# Side-chain swaps in a nanobody against an EfeO-type cupredoxin-like protein

The target was an EfeO-type cupredoxin-like domain-containing protein from Lactobacillaceae.

Target sequence, possibly a single domain: MSEKNEQVVTVDGKYEPNVLTFNQGDEAVLTFNRTSESGCLDAVQSHDFGFQAKLPLNEKVSFDIPTDKAGEFEFACGMNMVKGKIIIK

Starting nanobody, numbered sequentially rather than by an antibody scheme: EVQLVESGGGVVQPGRSLRLSCAASGFTFSYYYMSWVRQAPGKGLEWIGDIDGFGDTNYNPSLKSLVTISRDDSTNTLYLQMNSLRAEDTAIYYCAKVAYSDGGHYDLWGKGTLVTVSS

All structures and binding effects described here were predicted by computer, not measured at the bench.

## Mutant 1: Y32I

In CDR1 of the starting design, Y32 rested against target F51 and hydrogen-bonded to the backbone of target D64. Isoleucine was predicted to be severely damaging. No reliable pose emerged, perhaps because it offered neither ring nor hydroxyl.

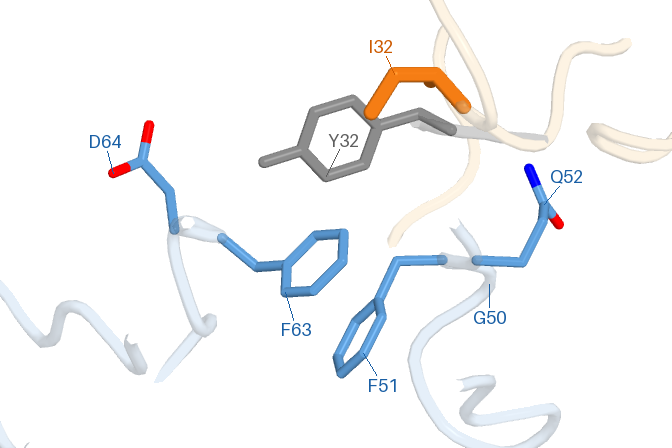
Y32I overlaid on the earlier pose, with the old side chain gray, the new one orange and target residues, including F51 and D64, blue. Dashes in these pictures mark polar contacts in a single prediction; the discussion ignores those that don't recur across predictions.

## Mutant 2: Y33I

Binder Y33 touched target H47, G50 and Q52, pairing backbones with G50. The isoleucine mutant was expected to be a much weaker binder. It could not be placed with confidence, leaving the cause uncertain.

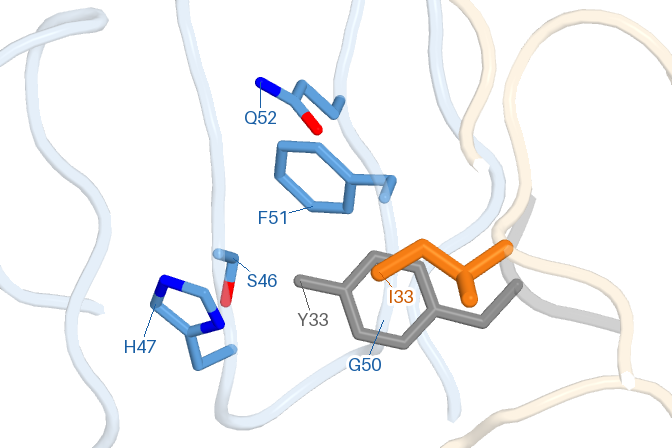
Y33I beside target H47, G50 and Q52.

## Mutant 3: Y100R

In CDR3, Y100 lay against target F49, P66, K69 and F73, hydrogen-bonding to D68 and the P66 backbone. Arginine was predicted to diminish binding. There was no dependable structure to explain why.

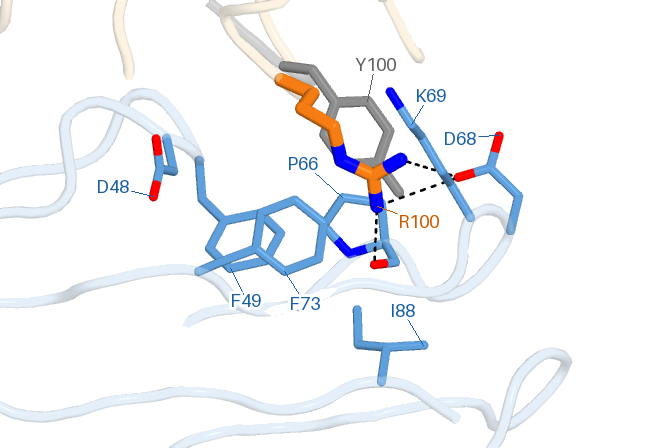
Y100R near target F49, P66, D68 and F73.

## Mutant 4: Y31F

Binder Y31 covered target A53, V61 and F63, while its backbone hydrogen-bonded to target Q52. Phenylalanine was inferior by the score, so the starting design remained the current lead. The pose was uncertain, and the earlier contacts did not reveal why the hydroxyl should matter.

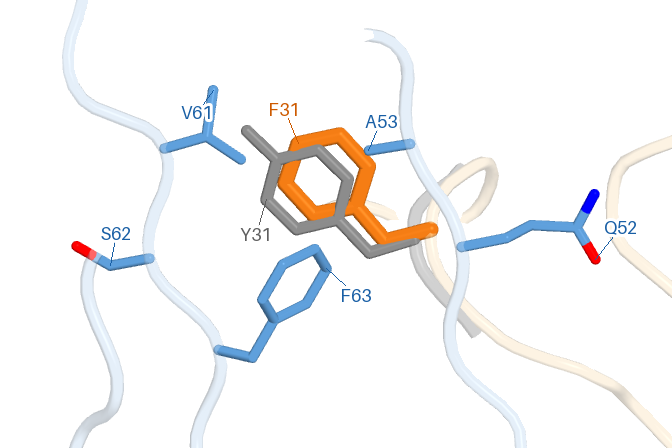
Y31F with target A53, V61 and F63.

## Mutant 5: S101Y

S101 in CDR3 touched target H47 and hydrogen-bonded to the backbones of H47 and D48. Tyrosine was predicted to boost binding greatly, and this mutant became the current lead.

Y101 kept the H47 contact and the D48 backbone bond but lost the bond to H47. Elsewhere, binder Y33 gained a hydrogen bond to target H47, binder Y32 reached target F63, and binder D52 met target Q52, which lost some contacts with CDR1. The larger ring may have covered the target loop better and resettled the interface.

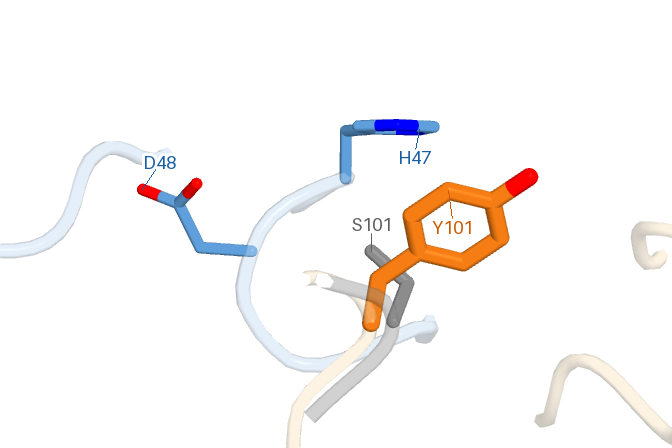
S101Y next to target H47 and D48.

## Mutant 6: Y101E

The newly installed Y101 leaned on target H47 and paired backbones with D48. Glutamate there was far inferior by the score. No trustworthy pose resulted, but an acid beside the target's acidic D48 would plausibly be repelled.

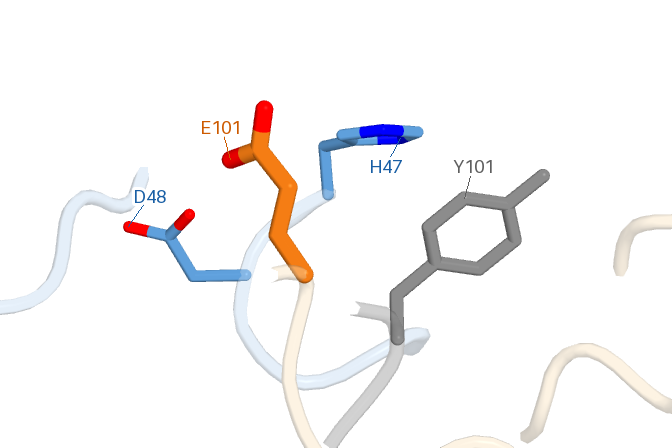
Y101E alongside target H47 and D48.

## Mutant 7: Y33N

Binder Y33 now touched target H47 and G50 and hydrogen-bonded to both. Asparagine was predicted to diminish binding sharply. Its placement was unresolved, though a short polar side chain probably could not match the ring's reach.

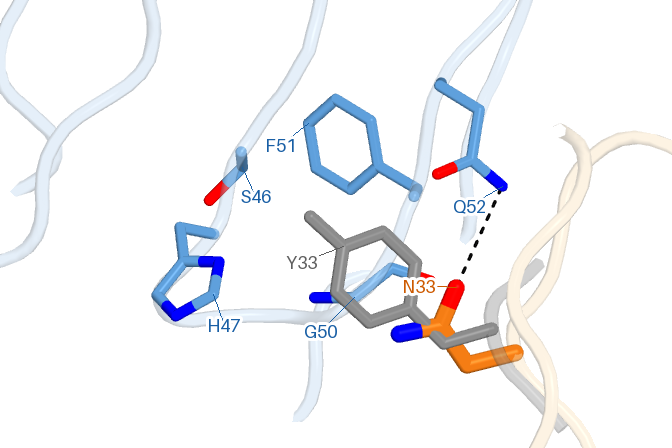
Y33N near target H47, G50 and F51.

## Mutant 8: Y31H+Y33F

Binder Y31 sat on target A53, V61 and F63, and binder Y33 hydrogen-bonded to target H47. The double mutant was expected to be a far weaker binder.

H31 lost target V61, while F33 stayed packed but could not form the H47 bond. Binder F54 gained contacts, and binder Y32 and Y100 lost some. Either swap, or both, could have been responsible.

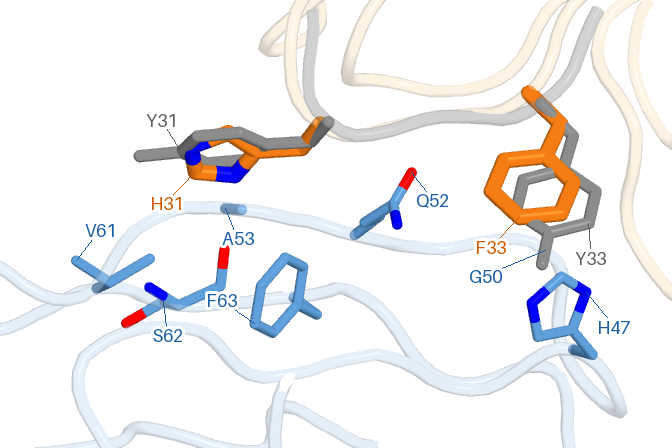
Y31H+Y33F with target H47, G50, V61 and F63.

## Mutant 9: Y31N

This swap altered only binder Y31, over the hydrophobic patch of target A53, V61 and F63. It was predicted to be damaging. N31 kept the backbone bond to target Q52 but no longer reached V61, suggesting that it covered too little of the patch.

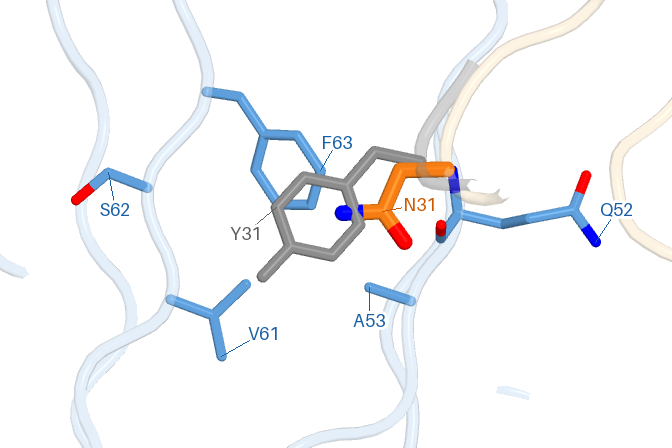
Y31N facing target Q52, A53, V61 and F63.

## Mutant 10: Y32T+A99G

Binder Y32 contacted target F51, F63 and the D64 backbone, while A99 in CDR3 touched target P66. Together the swaps were predicted to be highly damaging, and no convincing pose was found. Both removed nonpolar bulk, a likely cost, but their effects could not be separated.

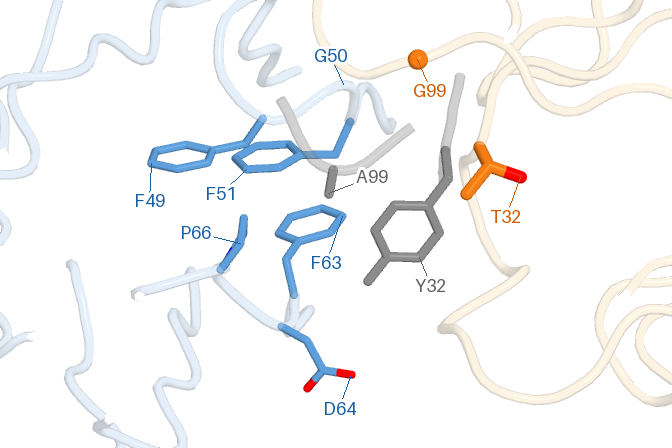
Y32T+A99G among target F51, F63, D64 and P66.

## Mutant 11: D52Q

Binder D52, in CDR2, pressed against the identically numbered target Q52. Glutamine was predicted to be advantageous and joined S101Y in the current lead.

The new side chain only grazed target H47 and Q52. However, binder Y33 gained contact with target F51, and binder F54 with target A43 and A53. The benefit may therefore have been indirect, letting neighbors fit more closely.

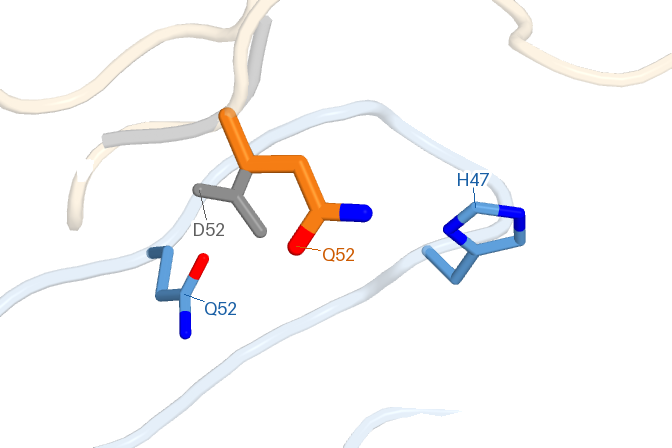
Binder D52Q beside target H47 and Q52.

## Mutant 12: Y33I

In the updated lead, binder Y33 touched target H47, G50 and F51 and hydrogen-bonded to H47. Isoleucine was again far inferior by the score. This time a pose was available: I33 retained only its target G50 contacts, and binder Y32 lost target F63. Backbone pairing apparently could not compensate for the missing ring and hydroxyl.

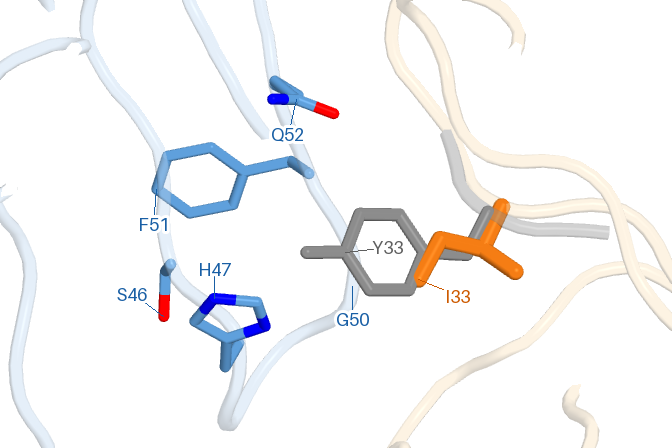
Y33I with target H47, G50 and F51.

## Mutant 13: F54H

F54 in CDR2 spread across target strand residues A43, Q52, A53 and K54. Histidine was expected to give a weaker binder. H54 contacted only target Q52, adding a hydrogen bond there, and binder H105 gained one to target D68. These bonds seemingly did not repay the loss of broad nonpolar contact.

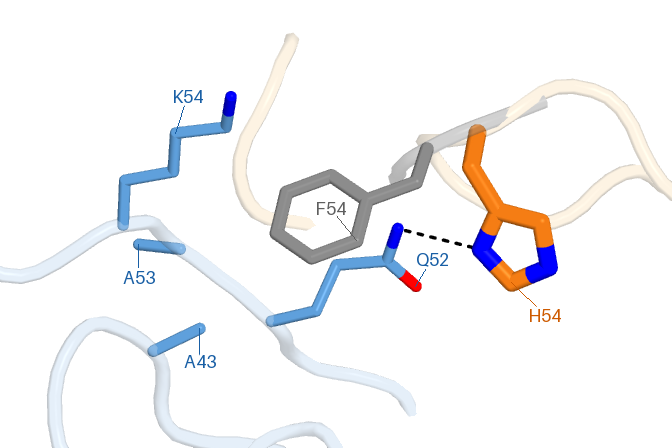
F54H near target A43, Q52, A53 and K54.

## Mutant 14: Y100E

Binder Y100 nestled among target F49, P66, D68, K69 and F73, hydrogen-bonding to P66 and D68. Glutamate was predicted to diminish binding steeply. E100 formed a salt bridge with target K69 but lost the other contacts, and binder D102 came near the like-charged target D48. One ion pair was probably poor compensation for so much packing.

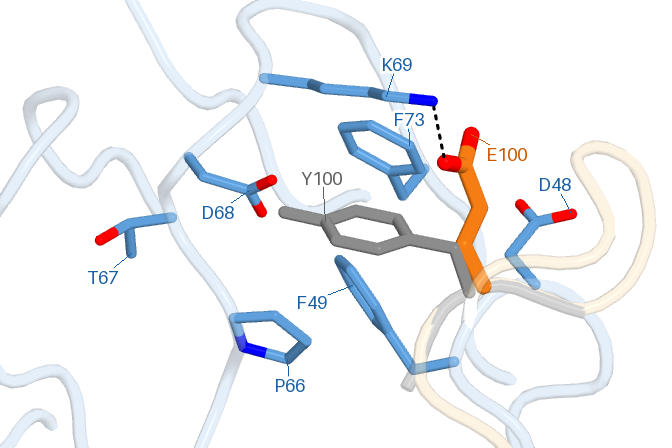
Y100E among target F49, D68, K69 and F73.

## Mutant 15: G53P+Y100R

G53 in CDR2 only brushed target Q52, while binder Y100 occupied the site around target F49, P66 and F73. The pair was superior by the score, and both swaps entered the current lead.

P53 settled against target Q52. R100 lay along target F49, K69 and F73 and formed a salt bridge with D68. Arginine's long chain plausibly preserved packing that glutamate could not, but this mutant alone could not apportion the credit.

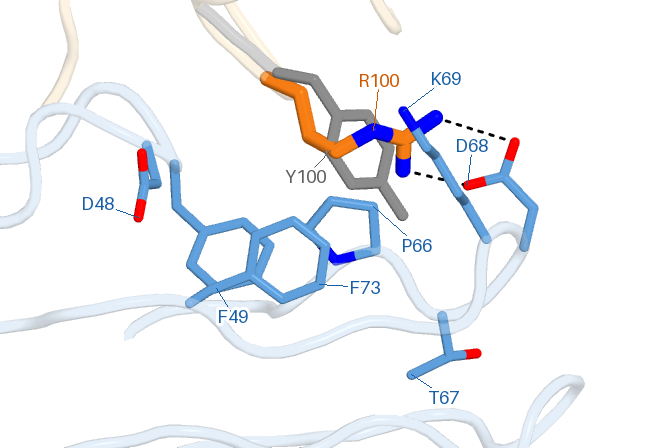
The Y100R swap near target F49, D68, K69 and F73.

## Mutant 16: R100Y

With P53 retained, binder R100 and its salt bridge to target D68 gave way to tyrosine. The swap was predicted to be tolerated, with essentially no change, and the current lead kept arginine.

Y100 regained target P66 and hydrogen bonds to that loop. Since either residue served here, the previous gain probably came from proline, which added contact and may have stiffened CDR2. Arginine's earlier penalty apparently depended on the surrounding design.

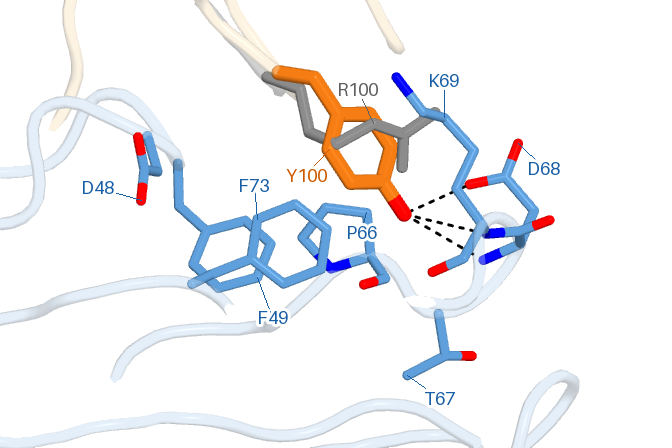
R100Y with target F49, P66, D68 and K69.

## Mutant 17: Y32F

Binder Y32 lay against target F51 and F63 and hydrogen-bonded to the D64 backbone. Removing its hydroxyl was predicted to be severely damaging. F32 kept both aromatic contacts, but the bond vanished, the pose shifted and binder F54 lost several contacts. The hydroxyl likely held the nanobody in register.

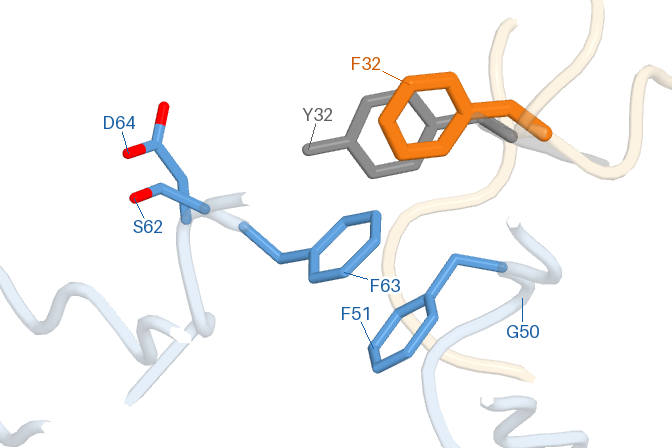
Y32F beside target F51, F63 and D64.

## The final design

The best design overall was mutant 15, carrying D52Q+G53P+Y100R+S101Y. It was expected to be a much stronger binder than the start, and its interface was modelled with confidence.

Final sequence: EVQLVESGGGVVQPGRSLRLSCAASGFTFSYYYMSWVRQAPGKGLEWIGDIQPFGDTNYNPSLKSLVTISRDDSTNTLYLQMNSLRAEDTAIYYCAKVARYDGGHYDLWGKGTLVTVSS

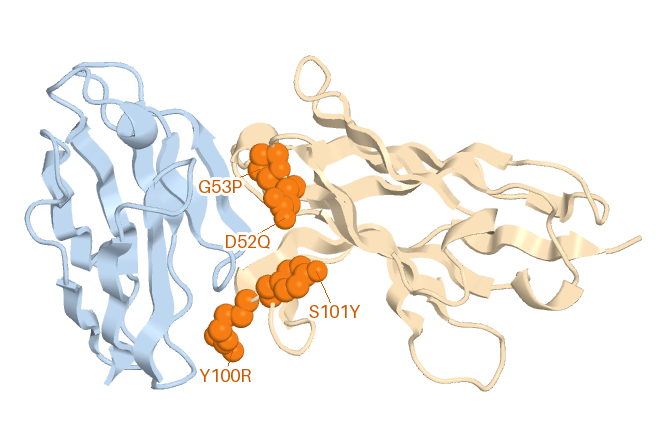
The final complex, with the target pale blue, the binder pale orange and side chains that differ from the start as orange spheres.

## What this target wants from a binder

The predictions favored tyrosines at binder positions 31 to 33. Y31 covered target A53, V61 and F63, Y32 joined aromatic packing to a bond with the target D64 backbone, and Y33 engaged target H47 and G50. Every mutant altering them fared worse, even those removing just a hydroxyl.

In CDR2, the models preferred glutamine over aspartate at 52, proline at 53 against target Q52, and phenylalanine at 54 across the target strands. In CDR3, they favored tyrosine at 101 against target H47. Position 100 suited a large side chain that could both cover target F49 and F73 and bond with D68: tyrosine or, in the final background, arginine.

The predictions argued against glutamate at 100 or 101, against shrinking the CDR1 rings, and against trading broad packing for an isolated polar bond.